The surface covered by this nanobody lay on the 60S ribosomal protein L22 of a Candidatus Helarchaeota archaeon. It took in an acidic helix, the loop following it, strands bearing several hydrophobic side chains, and a loop near the N-terminus. Every structure and binding effect described here was predicted by computation, and none was measured.

Target sequence: MAEDSERDVSVSYVIDADHLTWVEDRLVDELGTFVEERLPAGSVVDRSGKNVLIGFTENRINKRQLKTFLKKFLHKFEIKEKFRVISTADEEFKIQKRKGLDFREL

Starting nanobody: EVQLVESGGGLVQAGGSLGLSCSASGLTVSSSANGWYRQAPGKQREFVARIGSRSYPKYADTVKGRFTISRDNAKNTVYLQMNSLKPEDTAVYYCSSYTIGRPEYWGQGTLVTVSS

Here is the predicted structure of the unmutated complex.
Amino acid sequence: MAEDSERDVSVSYVIDADHLTWVEDRLVDELGTFVEERLPAGSVVDRSGKNVLIGFTENRINKRQLKTFLKKFLHKFEIKEKFRVISTADEEFKIQKRKGLDFREL
Amino acid sequence: EVQLVESGGGLVQAGGSLGLSCSASGLTVSSSANGWYRQAPGKQREFVARIGSRSYPKYADTVKGRFTISRDNAKNTVYLQMNSLKPEDTAVYYCSSYTIGRPEYWGQGTLVTVSS
Repeated sequence: MAEDSERDVSVSYVIDADHLTWVEDRLVDELGTFVEERLPAGSVVDRSGKNVLIGFTENRINKRQLKTFLKKFLHKFEIKEKFRVISTADEEFKIQKRKGLDFREL
Repeated sequence: EVQLVESGGGLVQAGGSLGLSCSASGLTVSSSANGWYRQAPGKQREFVARIGSRSYPKYADTVKGRFTISRDNAKNTVYLQMNSLKPEDTAVYYCSSYTIGRPEYWGQGTLVTVSS
């Protein structure tokens, strides 16, 4: 353990939800709510522009668990045929629009 | 500076009710996640309830159905309504506020004693 000190609640994960806004801006807020409901106590979820930011004061979840929540979000909102979850960095995901949709009516 | 001030603690008989308040200054509760925690003598501080800036309240299993967290944005105050109190609820209750990019803030606590 590093030495304990009072620190700002840092961003643990970033979810780039820019492509969700191409369908509807409020989906970014729905994503934030969906994720927050499934996170442990002491978690905080915030929206910054088109990103969803996640921080923890206590217990955190690992990246695999978060990816699972994001896939469940896509399933619940019936948009997994339009989007996929991509890991873009150690602590970052993107909800990316699937390229094949350009030929089909959105 | 940021201050969180709890009030409303006191002595109450088992089965009774008590409402706690957490008044905030130096931060805006509507844009924060706000929580209540409690610490009984000789025990670790434990989570009681949380209200996020955008999501539904979340509760510890031990208080579900009995406690209700709420927020009044106009008064910049977070509340904890405690019903059907049990001796096991005796503790110092702390409110906290946390937002990405700022320290986690805590109040000084308010003592709740539930007599049998």

Numbering runs sequentially along each chain, not by an antibody scheme. Residues belong to the binder unless marked as the target's. Each variant was made from, and compared with, the best design so far, called the parent.

The first variant was Y56D+E104G. In CDR2, Y56 only grazed target E37, while E104 in CDR3 rested against target T57. Computed binding went down. The T57 contact was gone, and D56 put a negative charge near target E37. Either the lost packing or the repulsion could have been responsible.

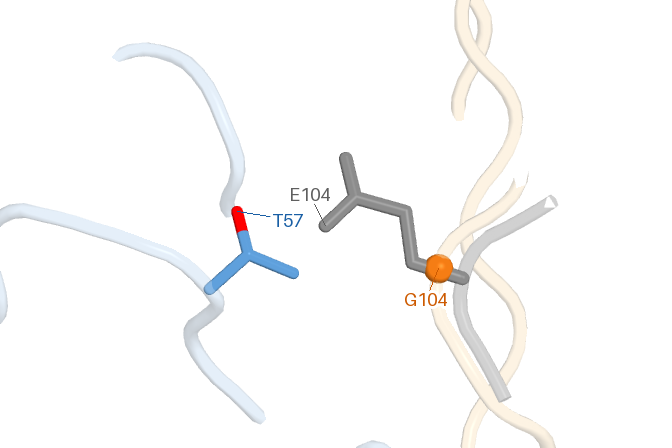
E104G is shown beside target T57, with the old side chain in gray, the new residue in orange and the target in blue. The close-ups each come from a single predicted structure, whose polar contacts are dashed; the discussion ignores those that don't recur across predictions.

S55T+R102I changed a serine that hydrogen-bonded to target E36 through both side chain and backbone, and an arginine whose backbone paired with that of target V9. It ranked far lower, and no reliable binding geometry emerged. Both replacements branch at the beta carbon, which may have strained the backbone in these loops.

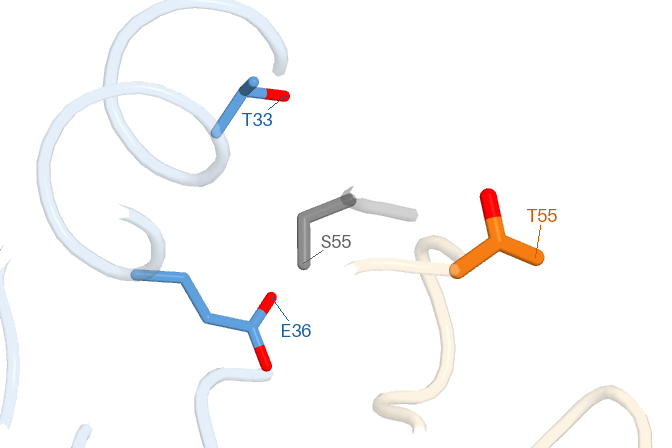
S55T is shown with target T33 and E36.

In G101D+R102Y, both original residues made main-chain hydrogen bonds with target V9. The predicted effect was strongly negative, and the nanobody could not be placed with confidence. Glycine allows backbone angles that other residues resist, so its loss may have disturbed the pairing, although the tyrosine could also have been responsible.

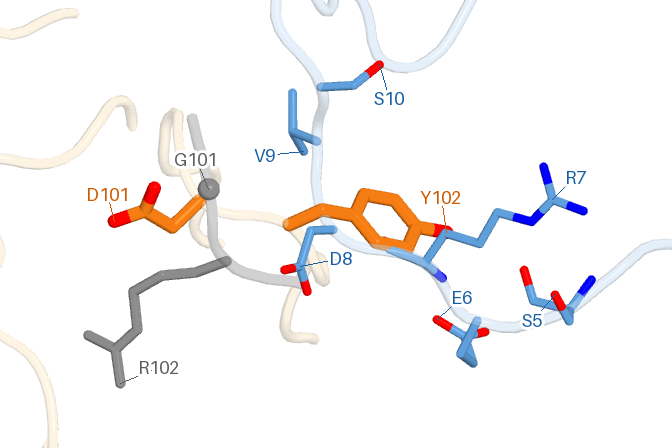
G101D+R102Y is overlaid on the parent's pose, beside target S5 through S10.

R54N+Y56F+R102N altered both loops. R54 formed a salt bridge with target D29 and lay against target G32, Y56 brushed target E37, and R102 paired with target V9. This variant was predicted to bind much worse. It gave no trustworthy complex, so contacts could not show which mutation mattered.

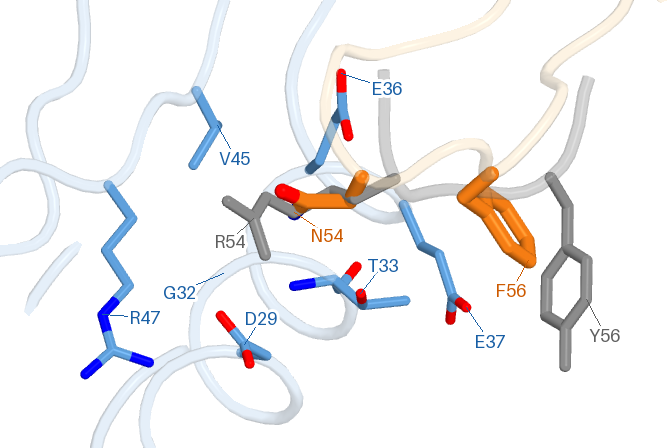
R54N and Y56F appear with target residues including D29, G32, E36 and E37.

R54F+Y56S, again made from the starting design, replaced the arginine bridging to target D29 and the tyrosine skirting target E37. Predicted binding was greatly improved, and this became the parent. F54 lay across target D29, G32, T33 and E36 on the helix and reached target V45 and D46 on the strand. S56 hydrogen-bonded to target E36, while S53 gained bonds to target E36 and V45. A ring covering the junction of helix and strand was probably worth more than the salt bridge, though the two mutations' contributions could not be separated.

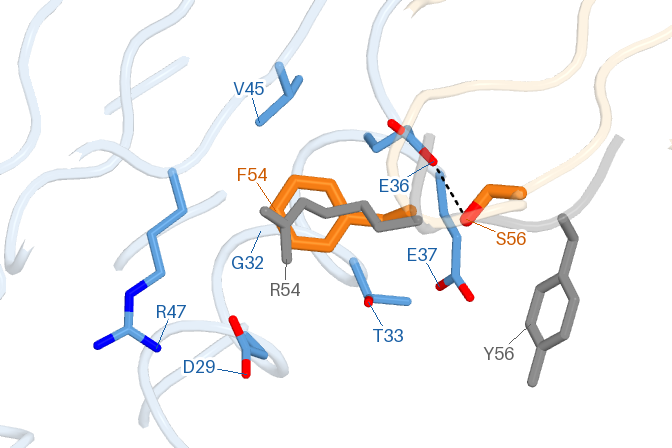
R54F+Y56S is shown with target D29, G32, T33, E36, E37, V45 and R47.

Next came S56R+K58M. S56 hydrogen-bonded to target E36, and K58 bonded to the backbone of target L39 while touching target P40 and A41. The variant ranked lower. R56 gained a salt bridge with target E37 but lost the serine's side-chain bond, and M58 kept only the contact with target A41. Matching a charge on the acidic helix apparently did not repay the lost hydrogen bonds.

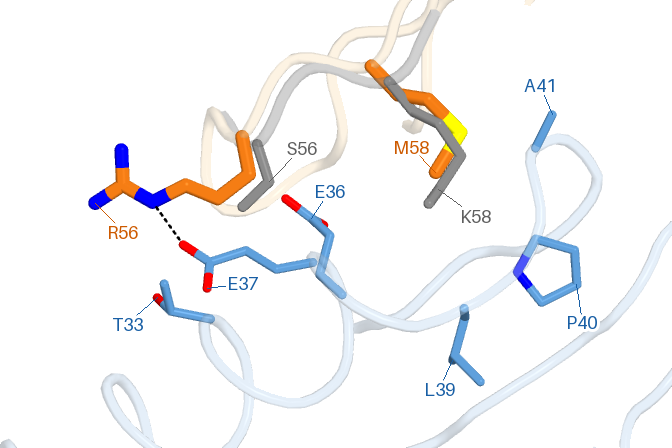
S56R+K58M is shown near target E36, E37, L39, P40 and A41.

F54S+E104D exchanged the ring spanning the target's helix and strand, along with the glutamate touching target T57. Computed binding fell sharply, leaving no dependable model of the complex. Serine is too small to cover the same surface as phenylalanine, a plausible cause, although the shorter acid at 104 may have contributed.

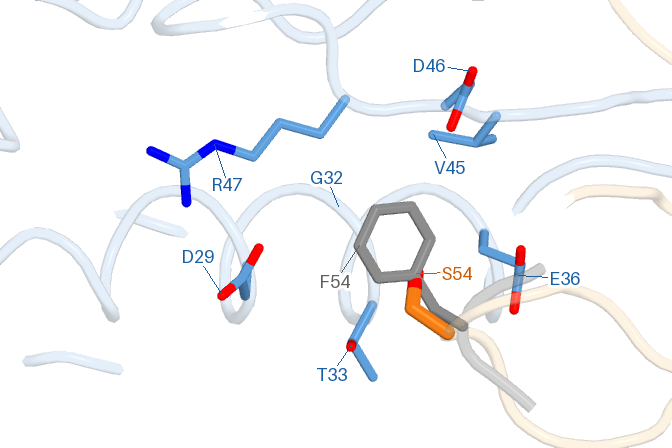
F54S is superimposed on the parent's pose, with target residues including G32, T33, E36 and V45.

In G52N+Y98H+E104Y, the original glycine lay just within reach of target E36, and both Y98 and E104 leaned on target T57. Predicted binding was much reduced. The binder's position was too uncertain to explain why, though larger side chains at 52 and 104 might have crowded the interface.

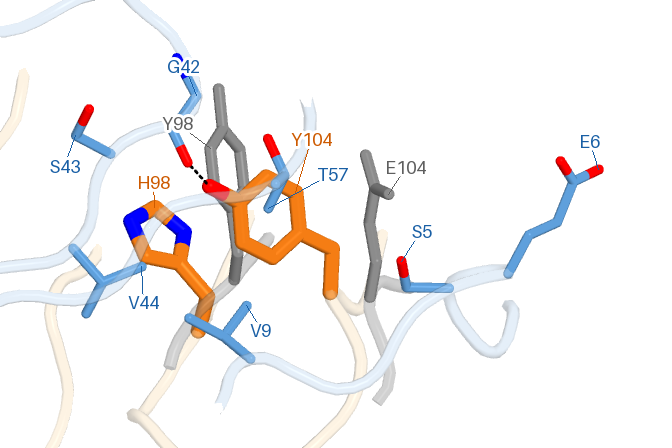
Y98H and E104Y appear with target residues including V9, G42, V44 and T57.

Y98A+I100L changed the tyrosine against target T57 and the isoleucine seated on target V44, L53, I54 and G55. It ranked higher, and both mutations were carried forward. L100 settled on target V11, V44 and L53, an aliphatic patch well suited to leucine. A98 made only faint contact, but R50 now hydrogen-bonded to target T57 and the backbone of target A41. Removing the tyrosine may have made room for that arginine, which illustrates why a mutated residue's neighbors deserve inspection too.

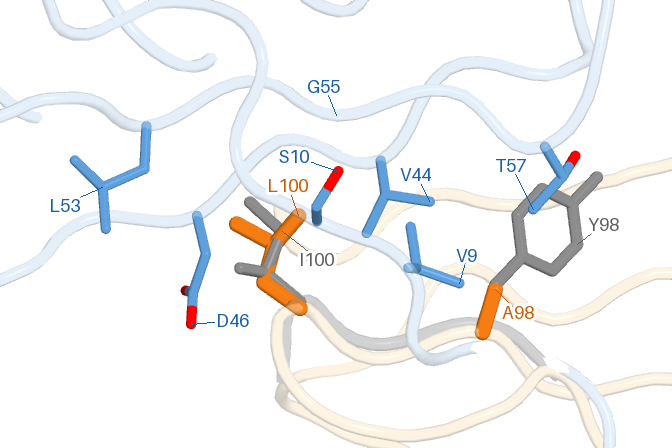
Y98A+I100L is shown with target residues including V9, V44, L53, G55 and T57.

R50L+F54Q replaced that arginine, which engaged target A41, G42 and T57, and the ring lying across the target helix. The effect on predicted binding was large and negative. L50 scarcely reached target G42 and had no side-chain donor for hydrogen bonds. Q54 bonded to the backbone of target V45 but no longer covered target D29, G32 or D46. The new bond presumably could not offset the losses at both positions.

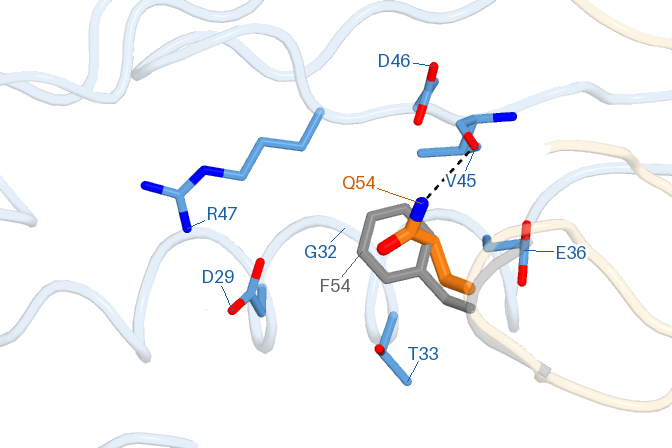
F54Q is shown among target D29, G32, T33, E36, V45, D46 and R47.

F54P+S55W altered neighbors whose backbones both bonded to target E36, with F54 also covering the helix. The variant ranked far below the parent and had no convincing placement. Proline lacks a backbone NH and tryptophan is bulky, so either could have disrupted the loop around that glutamate.

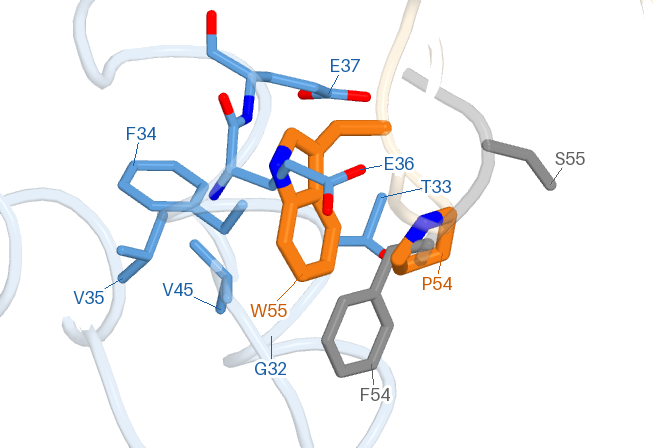
F54P+S55W is laid onto the parent's pose, beside target G32 through E37 and V45.

S53I+S55G+T99S followed. S53 and S55 made backbone bonds to target E36, S53 also bonded to the backbone of target V45, and T99 lightly touched target V9 and V44. Computed binding went up, making this the new parent. I53 traded the V45 bond for packing against target D46, and both backbone bonds to target E36 survived. R50 gained a bond to the backbone of target G42, while A33 eased off target V44. Added packing and a more accommodating glycine turn may have helped, but no mutation was tested alone.

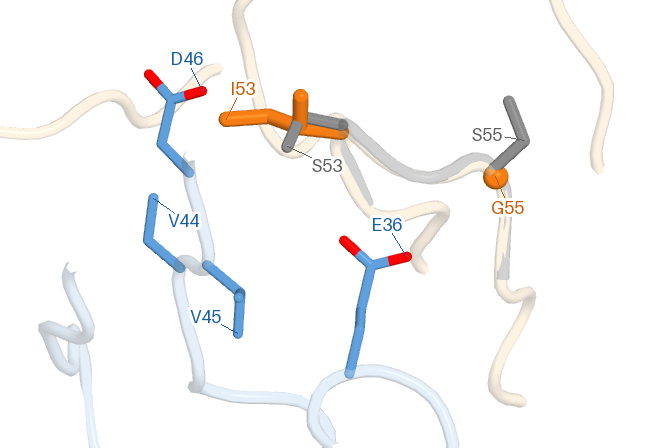
S53I and S55G are shown with target E36, V44, V45 and D46.

G52E+R102K changed the glycine bordering target E36 and the arginine paired with target V9. It was predicted to bind far worse. E52 pressed against target E36, K102 lost the backbone pairing, and R50 lost its bonds to target A41 and G42. Forcing one acid against another may have displaced CDR2, and conserving the charge at 102 did not preserve its contact in this combination.

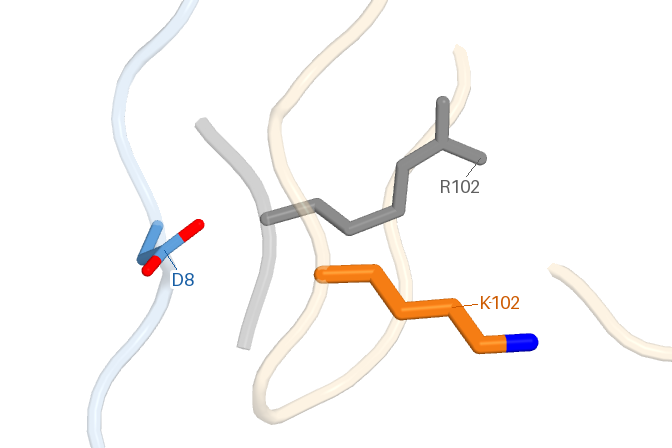
R102K is shown next to target D8.

In A33G+I53L+A98G, both alanines had made only glancing contacts around target V44, while I53 touched target D46 and bonded to target E36. The variant ranked much lower, with no well-defined complex. The contacts offered little explanation for so large a change, though the added glycines may have loosened the bases of the loops.

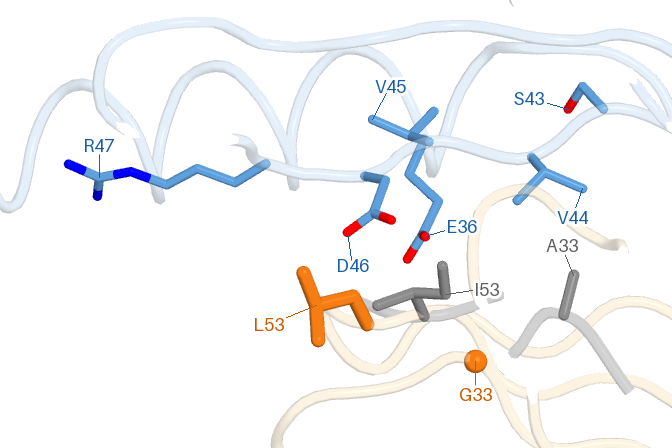
I53L and A33G appear with target E36 and S43 through R47.

L100E+P103V replaced the leucine on target V11, V44 and L53 and a proline that skimmed target E6, R7 and D8. Predicted binding dropped steeply. E100 found no stable partner, although V103 touched target E6 and new hydrogen bonds appeared elsewhere. The likeliest reason was that a charged side chain could not shed its water to occupy the hydrophobic patch.

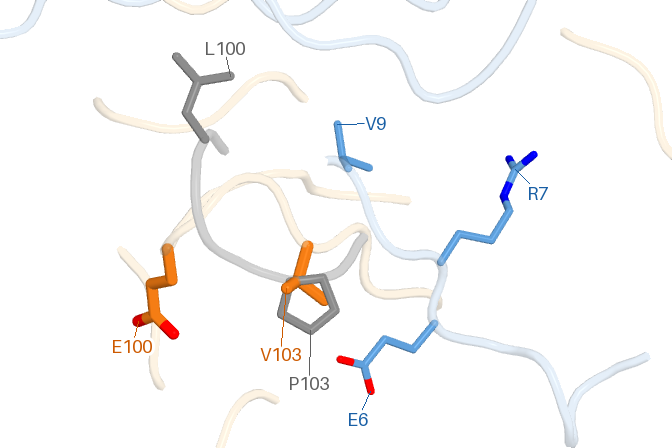
L100E+P103V is shown with target E6, R7 and V9, with the parent laid onto the variant's pose.

F54E+S99G changed the ring that touched target D29, E36 and D46, among others, and a serine loosely adjoining target V9 and V44. Computed binding was greatly reduced, and the binding arrangement became uncertain. A glutamate among those acids would probably be repelled, besides forfeiting the ring's packing, though the glycine may have played a part.

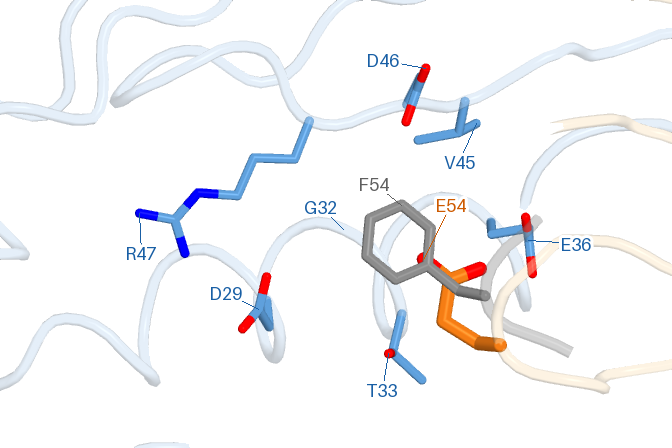
F54E is overlaid on the parent's pose, with target residues including D29, E36, V45 and D46.

The best design overall carried S53I+R54F+S55G+Y56S+Y98A+T99S+I100L. It was predicted to bind far better than the starting nanobody, and its interface was modelled with confidence.

Final nanobody: EVQLVESGGGLVQAGGSLGLSCSASGLTVSSSANGWYRQAPGKQREFVARIGIFGSPKYADTVKGRFTISRDNAKNTVYLQMNSLKPEDTAVYYCSSASLGRPEYWGQGTLVTVSS

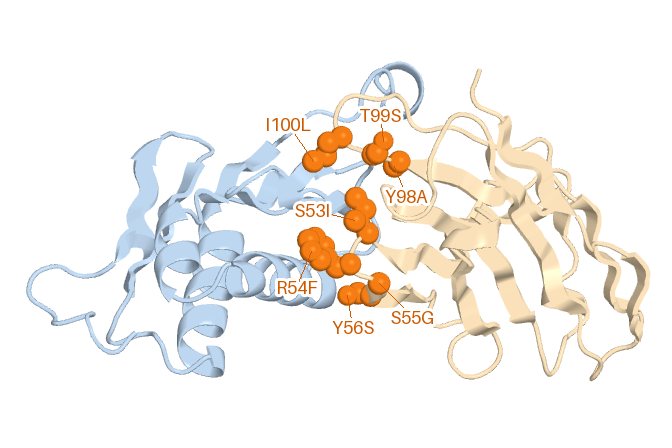
The whole final complex is shown with the target in pale blue, the binder in pale orange and the side chains that differ from the start as orange spheres.

Against this target, the predictions favored two hydrophobic anchors: an aromatic ring at 54, across the target's helix and strand, and an aliphatic residue at 100, on target V11, V44 and L53. They also favored a CDR2 backbone that held target E36 from positions 53 to 56, with isoleucine at 53, glycines at 52 and 55, and a small hydrogen-bonding side chain at 56. Long basic residues at 50 and 58 supplied bonds to the target's backbone, while G101 and R102 paired with target V9, E104 rested on target T57 and framework F47 on target A41.

The predictions disfavored variants with acids at 52, 54 or 56 beside the acidic helix, a charge at 100, a small residue or proline at 54, or any of the replacements tried at 101, 102 and 104. Because mutations always came in groups, these preferences remained inferences, best supported at position 54, where every variant that gave up the phenylalanine ranked far lower.